The surface this nanobody covers is a short helix near the target's N-terminus, the loop leading into it, and a second loop from near the C-terminus. The target is the motility quorum-sensing regulator/GCU-specific mRNA interferase toxin of a Rhizobium species. Every structure and binding effect here is a computed prediction, and nothing has been measured.

Target sequence: MEKQRPTYDLEAIKLALGSVGTLAMTTSALRDALALGFDRGGIVETIAGMDRRMFYKSMTTFADHRVWQDVYHVPARGMVLYVKFQADVVTEFTVMAFKEK

Starting nanobody: DVQLQASGGGSVQAGGSLRLSCVASQNISSKIVMGWYRQVPGSQRERVALIGDGRTLYAGSVEGRFTISRDNAKNSIYLQMNNLKPEDSAVYYCRAALRRSYWGQGTQVTVSS

Predicted structure:
């Protein structure tokens, strides 16, 4: 399922992922970011610079239609990134994807 | 499952103060962002204040007047509201920064001129 409005408050995401010490990412998202030349500090800086106008869509996972993920298209370092976030009741915000669009 | 209960609302004259409390039914990691939102009937809920691990964010309309705080030992967050204005009247809700699932009951704040 898809929708054209964010599921999560972007300012809450930016607050949660606002430092290298609080950055939570999947292994694949971090690997993709590192391959593009973003270290953890660069990822944090990129997230800090996001705004609501970069929002692309919100979508459910294939495995569970109750879990929503917010997708942003983020201009950075001469490219446009596909950045995806997810959270639930007991899990902090997590970067699920950080790759070139 | 974590339950969030907001309380401490009431009626106060403009310029007055109130302190809202939000208690979680079990421990919530200090890394989870929590916050206060408010809603006037017929409007969308608006963000009032957020607290994360060592960081806070306030809506511009309340900055300098409201202070969010967290007491991890009591599984609670608080909103100290000073110099209240009639436009602060709303139902106030607390939330952990999670997917949309449950807002719980809010606590009514009414500020009269």
């Amino acid at each position: 399922m898809e929708k054209q409005r964010p599921t999560y408050d972007l300012e809450a995401i930016k607050l949660a992922l606002g430092s290298v010490g609080t950055l939570a990412m999947t292994t694949s998202a971090l690997r993709d970011a590192l391959a593009l030349g973003f270290d953890r500090g660069g990822i944090v800086e990129t997230i800090a610079g996001m705004d609501r106008r970069m929002f692309y869509k919100s979508m459910t996972t294939f495995a569970d239609h109750r879990v929503w993920q917010d997708v942003y298209h983020v201009p950075a370092r001469g490219m446009v990134l596909y950045v995806k976030f997810q959270a639930d009741v007991v899990t902090e915000f997590t970067v699920m994807a950080f790759k070139e669009k | 499952d974590v339950q969030l209960q907001a309380s401490g609302g009431g009626s106060v004259q403009a310029g007055g103060s109130l302190r809202l409390s939000c208690v979680a039914s079990q421990n919530i990691s200090s890394k989870i962002v929590m916050g206060w939102y408010r809603q006037v009937p017929g409007s969308q809920r608006e963000r009032v204040a957020l607290i994360g691990d060592g960081r806070t964010l306030y809506a511009g309309s309340v900055e300098g007047r409201f202070t969010i705080s967290r007491d991890n030992a009591k599984n609670s967050i608080y909103l100290q509201m000073n110099n209240l204005k009639p436009e602060d009247s709303a139902v106030y809700y607390c939330r952990a920064a999670l997917r949309r699932s449950y807002w719980g009951q809010g606590t009514q704040v009414t500020v009269s001129s």

Numbering runs sequentially along each chain and follows no antibody scheme. In the starting model, the binder's framework residues Tyr37 and Arg47 hold target Asp9 by a hydrogen bond and a salt bridge. Val33 in CDR1 and Leu50 and Arg55 in CDR2 lie along the target helix. In CDR3, Ala97, Leu98 and Arg99 meet target Phe93, Val89 and Tyr8, respectively. This design is the first incumbent, and every candidate is a set of swaps made on the incumbent of the moment.

The binder bearing I32V/R55K/L98F is predicted to stick to the target about as well as the incumbent. Lys55 still rests on target Leu15 but lacks arginine's hydrogen bond to the Gly18 backbone. The larger Phe98 reaches target Asp88 as well as Val89, while Val32 stays peripheral. Binder Arg99 picks up target Val89 and a backbone hydrogen bond with target Trp68. Gains and losses may cancel, and the swaps are not kept.

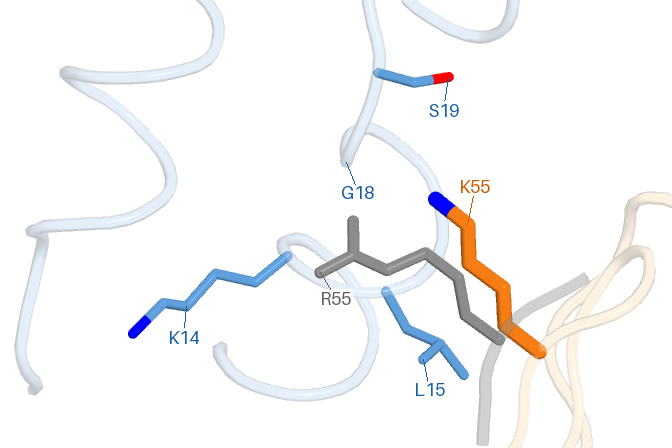
R55K beside target Lys14, Leu15, Gly18 and Ser19, with the old side chain in gray, the new one in orange and target residues in blue. Dashes in these pictures mark polar contacts in a single prediction; the description keeps to bonds found in a majority of the models.

D53T/R55D/R99Y is likely a setback. The candidate has no reliable placement on the target, so its new contacts cannot be read. Binder Asp53 has no steady partner to lose, but a short, acidic residue at 55 would struggle to reproduce arginine's reach across target Leu15 to Gly18. The swap at 99 also disturbs the contact with target Tyr8.

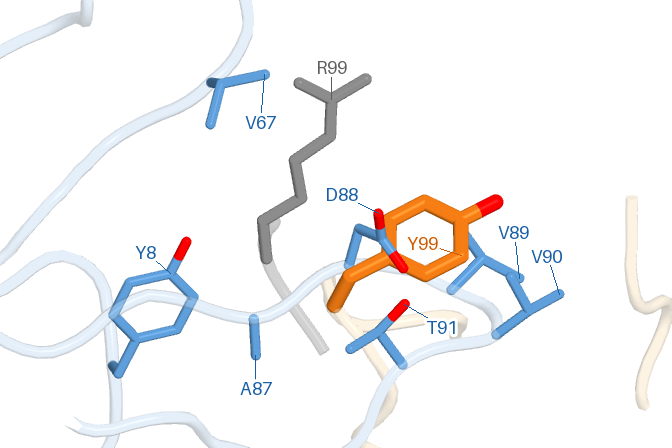
R99Y laid onto the incumbent's pose, near target Tyr8, Val67 and Ala87 through Thr91.

The predicted effect of I32H/R55K is that binding gets weaker. Histidine replaces a CDR1 isoleucine that only grazes target Val89 and Val90, and lysine again replaces the arginine bonded to target Gly18. No dependable pose emerges. Lys55 is tolerated in the first candidate, so the difference may lie in its companions, but the contacts do not say.

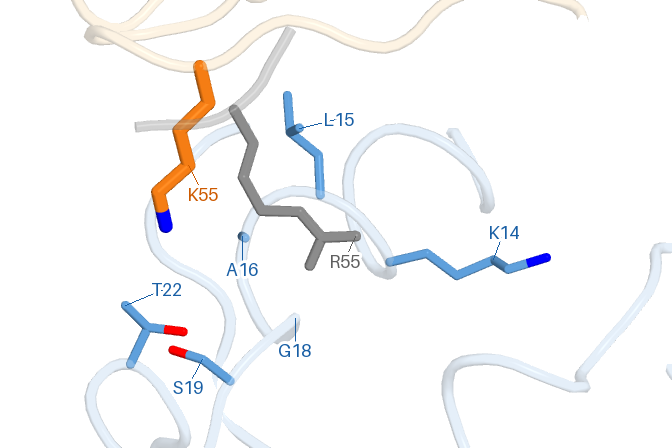
R55K near target Leu15, Ala16, Gly18 and Ser19.

For V33I/R99F/R100S, the predicted outcome against the incumbent is a loss. Binder Val33 fits against Ala12, Leu15 and Ala16 of the target helix, where an extra carbon could be awkward. CDR3 also gives up the arginines beside target Tyr8 and Thr7. With the pose uncertain, the loss cannot be assigned to either region.

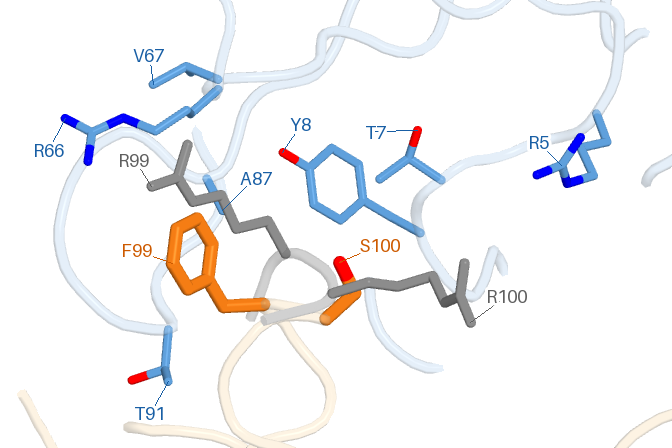
R99F/R100S among target Arg5, Thr7, Tyr8, Arg66 and Val67.

The binder bearing T56S/L57G/L98P is expected to hold about as well as the incumbent. Positions 56 and 57 of CDR2 only skim the target helix, before and after. The pose shifts, with Pro98 lying against target Tyr8, Ala87 and Phe93 where leucine meets Val89, and binder Arg100 settling against target Thr7. The new arrangement offers no clear advantage, so the incumbent stays.

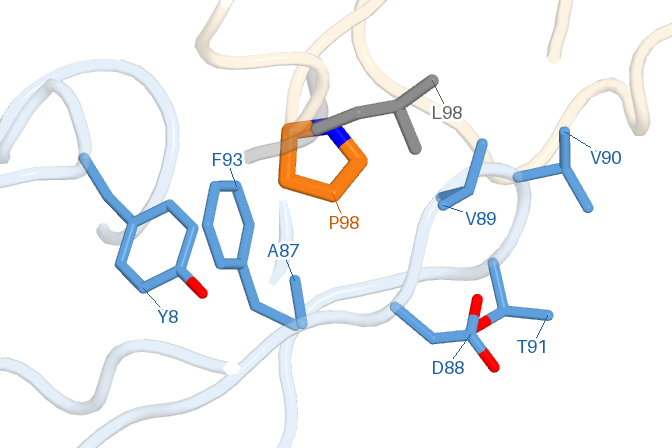
L98P with target Tyr8, Ala87, Val89 and Phe93.

G52V/R55H/L98I is predicted to be a step back. Valine adds bulk where binder Gly52 passes close to target Leu15, histidine has less reach toward target Gly18 than arginine, and isoleucine reshapes the contact with target Val89. Crowding in CDR2 is plausible, though the model gives no trustworthy complex in which to check.

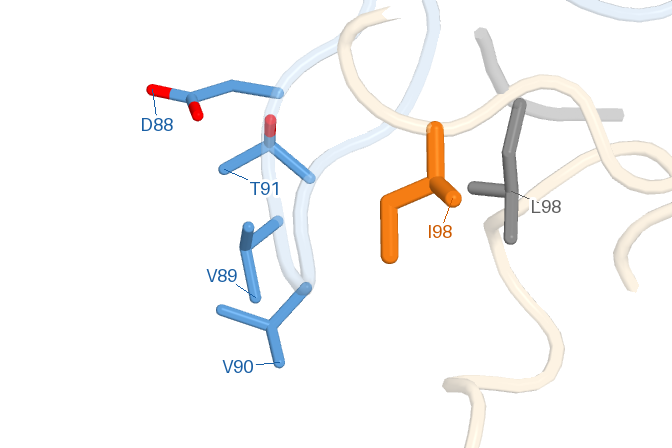
L98I next to target Asp88, Val89, Val90 and Thr91.

With V33G/G52E, binding is expected to weaken. Gly33 removes the side chain that covers target Ala12, Leu15 and Ala16, and Glu52 brings a charge toward the same nonpolar face. Either could be costly, and the binder finds no convincing position.

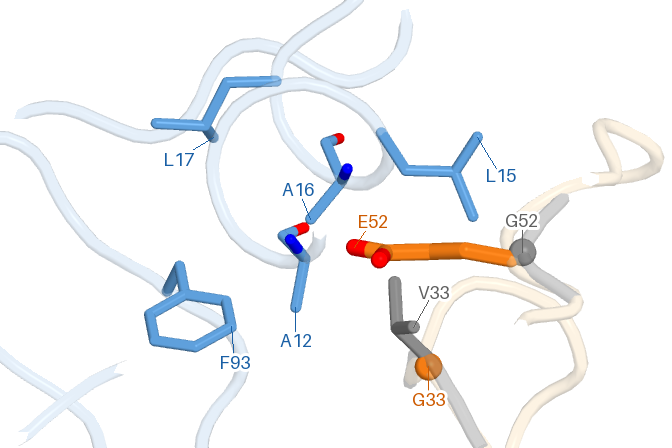
V33G/G52E superimposed on the incumbent's pose, by target Ala12, Leu15, Ala16 and Phe93.

The computed outcome for T56L/A97D/R99D, set against the incumbent, is a loss. Binder Thr56 only brushes target Leu15, but the two aspartates replace CDR3 residues touching target Phe93 and Tyr8. The pose is unresolved. Carboxylates probably suit this aromatic patch poorly, particularly with target Asp9 and Asp88 nearby.

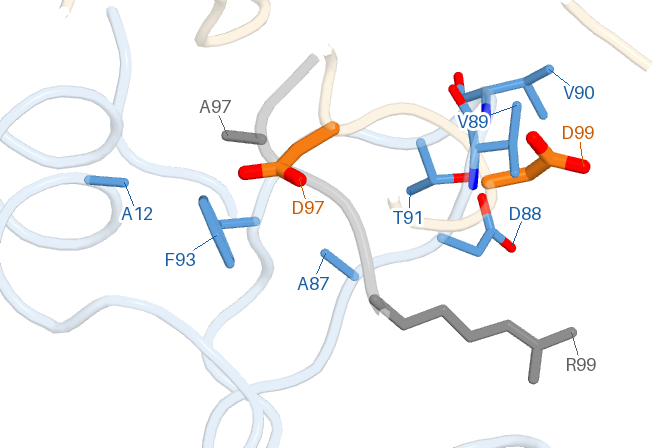
A97D/R99D placed on the incumbent's pose, with target Ala12, Asp88, Val89 and Phe93.

The binder bearing L50E/A97G is predicted to stick less well than the incumbent. Binder Leu50 lies against target Glu11 and Ala12, so glutamate there would trade nonpolar contact for likely charge repulsion. Gly97 also gives up the methyl group touching target Phe93. Both explanations are inferred from the old contacts, since no firm pose is found.

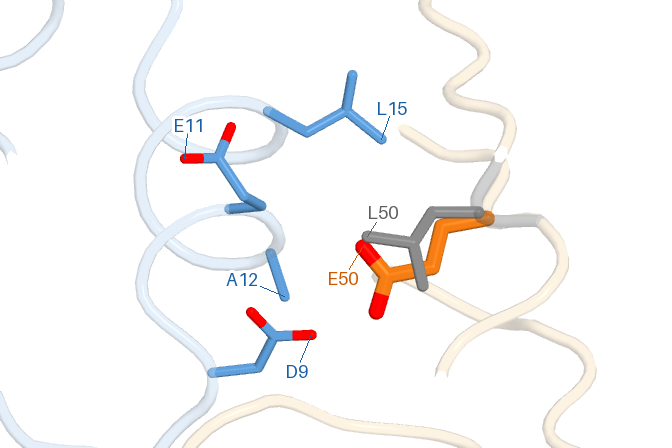
L50E overlaid on the incumbent's pose, facing target Asp9, Glu11, Ala12 and Leu15.

K31R/R99K is likely a wash. In CDR1, Arg31 makes fuller contact with target Glu92 than lysine does, while Lys99 lies along target Arg66 and Val67 instead of Tyr8. Both swaps conserve the positive charge, and the altered contacts do not displace the incumbent.

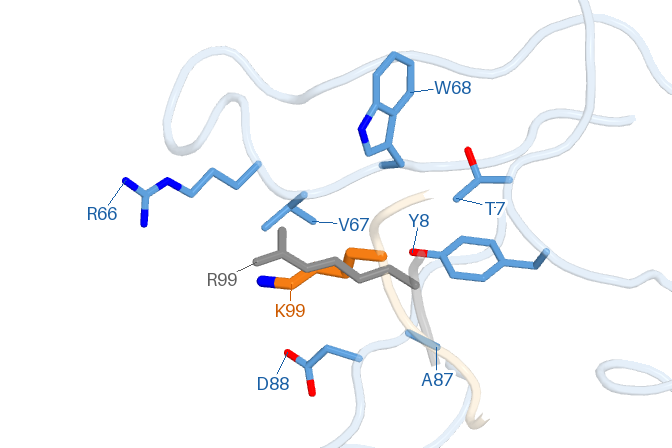
R99K amid target Tyr8, Arg66, Val67 and Trp68.

The predicted effect of I32H/A97Q/R99S is that binding gets much stronger. Gln97 extends beyond alanine's contact with target Phe93 to reach Tyr8 and Ala12, and its amide can account for a new hydrogen bond to the Asp9 backbone. Ser99 nestles against target Val67 and Asp88, while its main chain bonds to Tyr8 and to the backbones of Trp68 and Ala87. A small side chain may let the loop come close enough for this pairing.

His32 now bonds to the target's Asp88 backbone and touches Val89, and binder Ser101 bonds to the target's Thr7 backbone. Binder Val33 leaves target Leu15 and Ala16 for Phe93, and binder Arg55 loses its bond to target Gly18. Since I32H also appears in an earlier losing candidate, its value may depend on context, and no single swap can take the credit. All three carry forward in the new incumbent.

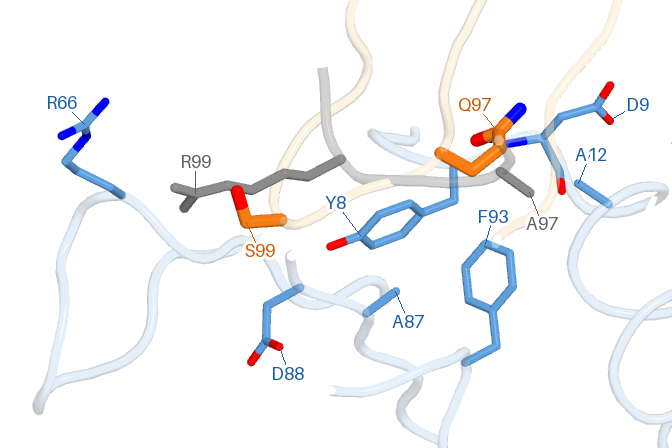
A97Q/R99S with target Tyr8, Asp9, Ala12, Ala87, Asp88 and Phe93.

For Q97G/S99P/R100G, the predicted outcome against this incumbent is a large loss. Gly97 removes the side chain spanning target Tyr8, Ala12 and Phe93. Pro99 has no backbone NH to donate, which would disrupt the pairing with the target's main chain, and Gly100 replaces a lightly engaged arginine. The complex can no longer be modelled with confidence.

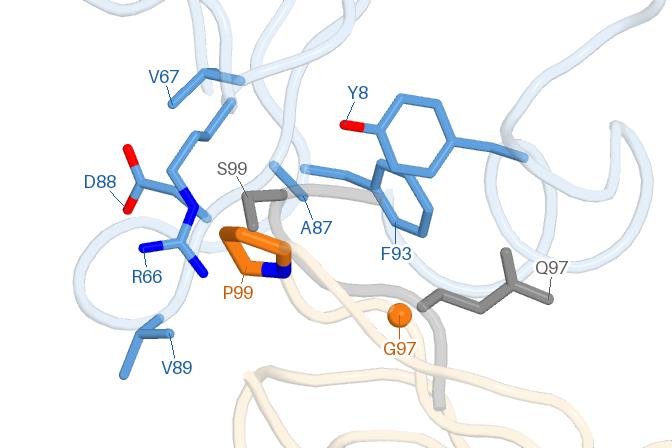
Q97G/S99P laid over the incumbent's pose, near target Tyr8, Val67, Ala87 and Phe93.

The binder bearing L98A/S99G is expected to stick worse than the incumbent. Gly99 keeps the main-chain bonds to target Tyr8, Trp68 and Ala87 but loses serine's contact with Val67 and Asp88. Ala98 only grazes the target, much as leucine does, and binder His32 gains target Thr91. The backbone bonds evidently survive, so thinner packing or a more flexible loop may be the cost.

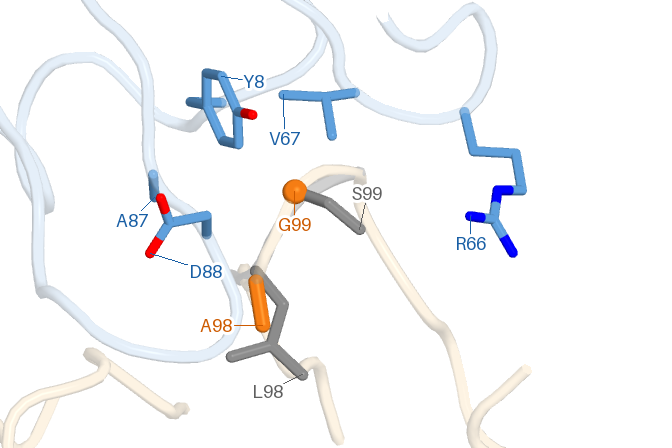
L98A/S99G beside target Tyr8, Val67, Ala87 and Asp88.

G52S/S101Q is likely a major setback. Binder Ser101 bonds to the target's Thr7 backbone, a short link that the longer glutamine may be unable to copy. Ser52 again puts a side chain on the glycine beside target Leu15. No credible pose remains to separate the two effects.

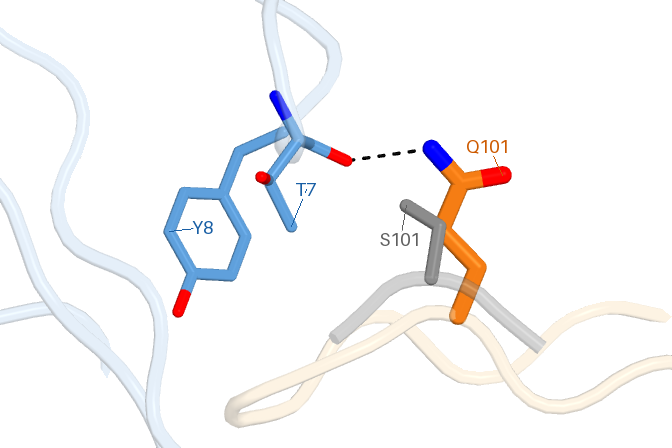
S101Q next to target Thr7 and Tyr8.

With L50V/R95Y/R100F, predicted binding becomes far weaker. Valine shortens the side chain covering target Glu11 and Ala12, and tyrosine replaces binder Arg95, which in the incumbent also bonds to the target's Thr7 backbone. Phe100 adds a ring where arginine skirts target Arg66 and Trp68. The binder's placement is uncertain, but losing two established contacts is a plausible cause.

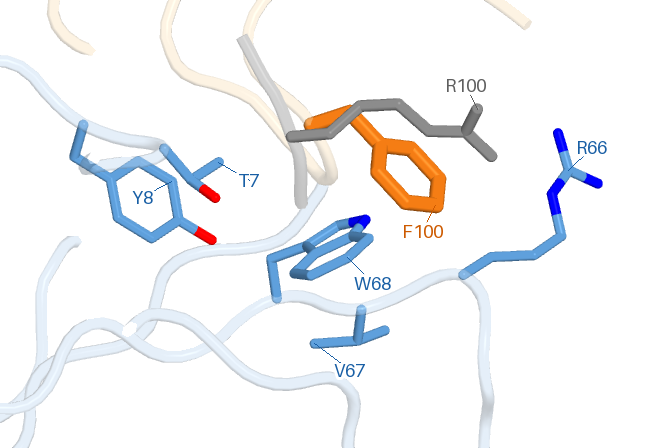
R100F mapped onto the incumbent's pose, with target Thr7, Tyr8, Arg66 and Trp68.

The computed outcome for L98V/R100N, compared with the incumbent, is a large gain. Val98 sits against target Asp88, which leucine only brushes, although binder Ser99 gives up its own contact there. Asn100 rests on target Trp68, where arginine is loosely engaged. The shorter side chains may seat CDR3 more snugly, and removing a positive charge near target Arg66 may help. Their shares cannot be separated, and both pass into the new incumbent.

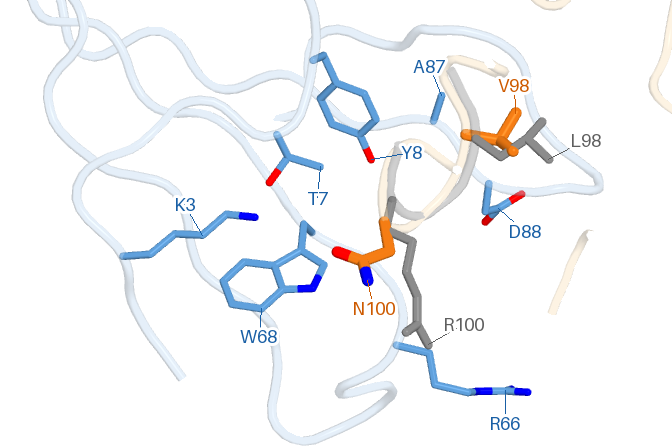
L98V/R100N among target Tyr8, Arg66, Trp68, Ala87 and Asp88.

The binder bearing G52K/S99G/N100R is predicted to stick far worse than the incumbent. It removes the serine side chain touching target Val67, restores arginine beside target Trp68, and places a long lysine near target Leu15. No pose is well supported. Each change echoes an earlier comparison, as glycine at 99, arginine at 100 and a side chain at 52 have all appeared on the weaker side.

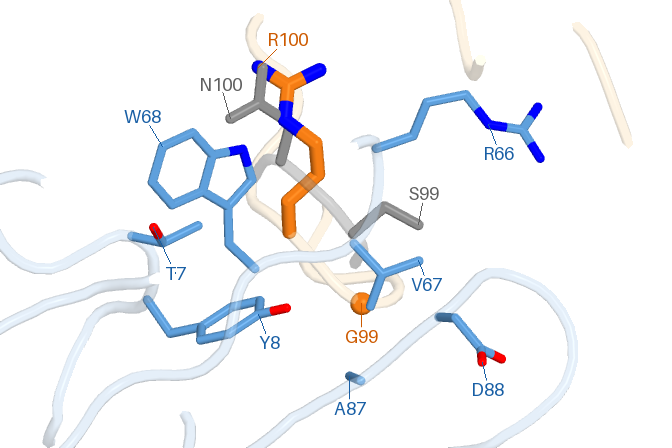
S99G/N100R set onto the incumbent's pose, by target Tyr8, Arg66, Val67 and Trp68.

R55Y/T56I/L57M is likely a severe setback. Binder Arg55 lies against target Leu15, while Thr56 and Leu57 only skim target Leu15 and Glu11. The swaps make this stretch of CDR2 more hydrophobic and remove its charge, and the model no longer settles on a complex. Such light contacts do not explain so large a drop.

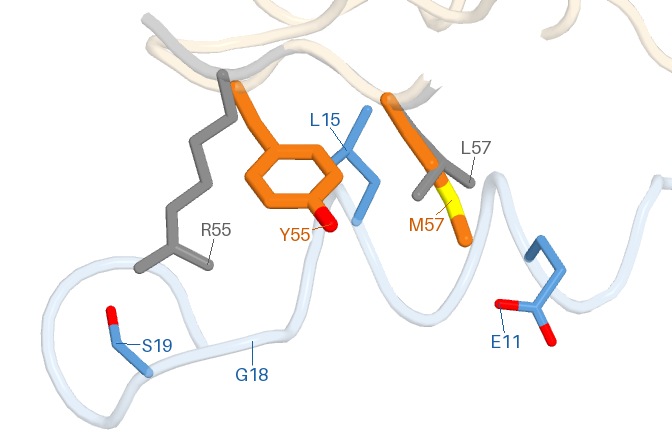
R55Y/L57M overlaid on the incumbent's pose, near target Glu11, Leu15, Gly18 and Ser19.

The best design overall is the starting nanobody with I32H/A97Q/L98V/R99S/R100N. It is predicted to bind far better than the start, and its interface is modelled with confidence.

Final nanobody: DVQLQASGGGSVQAGGSLRLSCVASQNISSKHVMGWYRQVPGSQRERVALIGDGRTLYAGSVEGRFTISRDNAKNSIYLQMNNLKPEDSAVYYCRAQVSNSYWGQGTQVTVSS

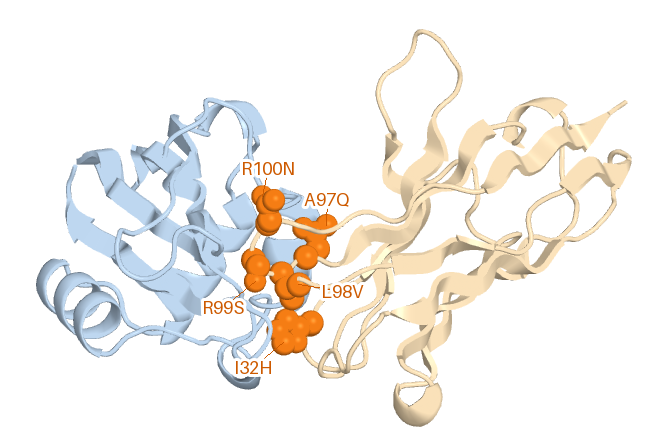
The whole final complex, with the target in pale blue, the binder in pale orange and the side chains that differ from the start as orange spheres.

Against this target, the predictions favor a CDR3 that fits closely and hydrogen-bonds to exposed backbone. Binder position 97 suits a neutral amide long enough to bond to target Asp9 while covering Ala12 and Phe93. Position 99 suits a small serine, touching target Val67, with its main chain free to bond to Tyr8, Trp68 and Ala87. Compact Val98 and Asn100 meet target Asp88 and Trp68, and binder Arg95 and Ser101 hold the target's Thr7 backbone.

Around that core, the favored binder has His32 bonding to the backbones of target Asp88 and Thr91, with Lys31 beside target Glu92. Its Tyr37 and Arg47 supply a donor and a positive charge for target Asp9. Modest nonpolar side chains at 33 and 50 cover the helix around target Ala12, and the long Arg55 lies over target Leu15.

The predictions disfavor acidic residues at binder positions 50, 55, 97 and 99, glycine at 33, 97 or 99, proline or an aromatic ring at 99, and any of the side chains tried in place of Gly52. Each of these was tried alongside other swaps, so the warnings are inferences from combinations.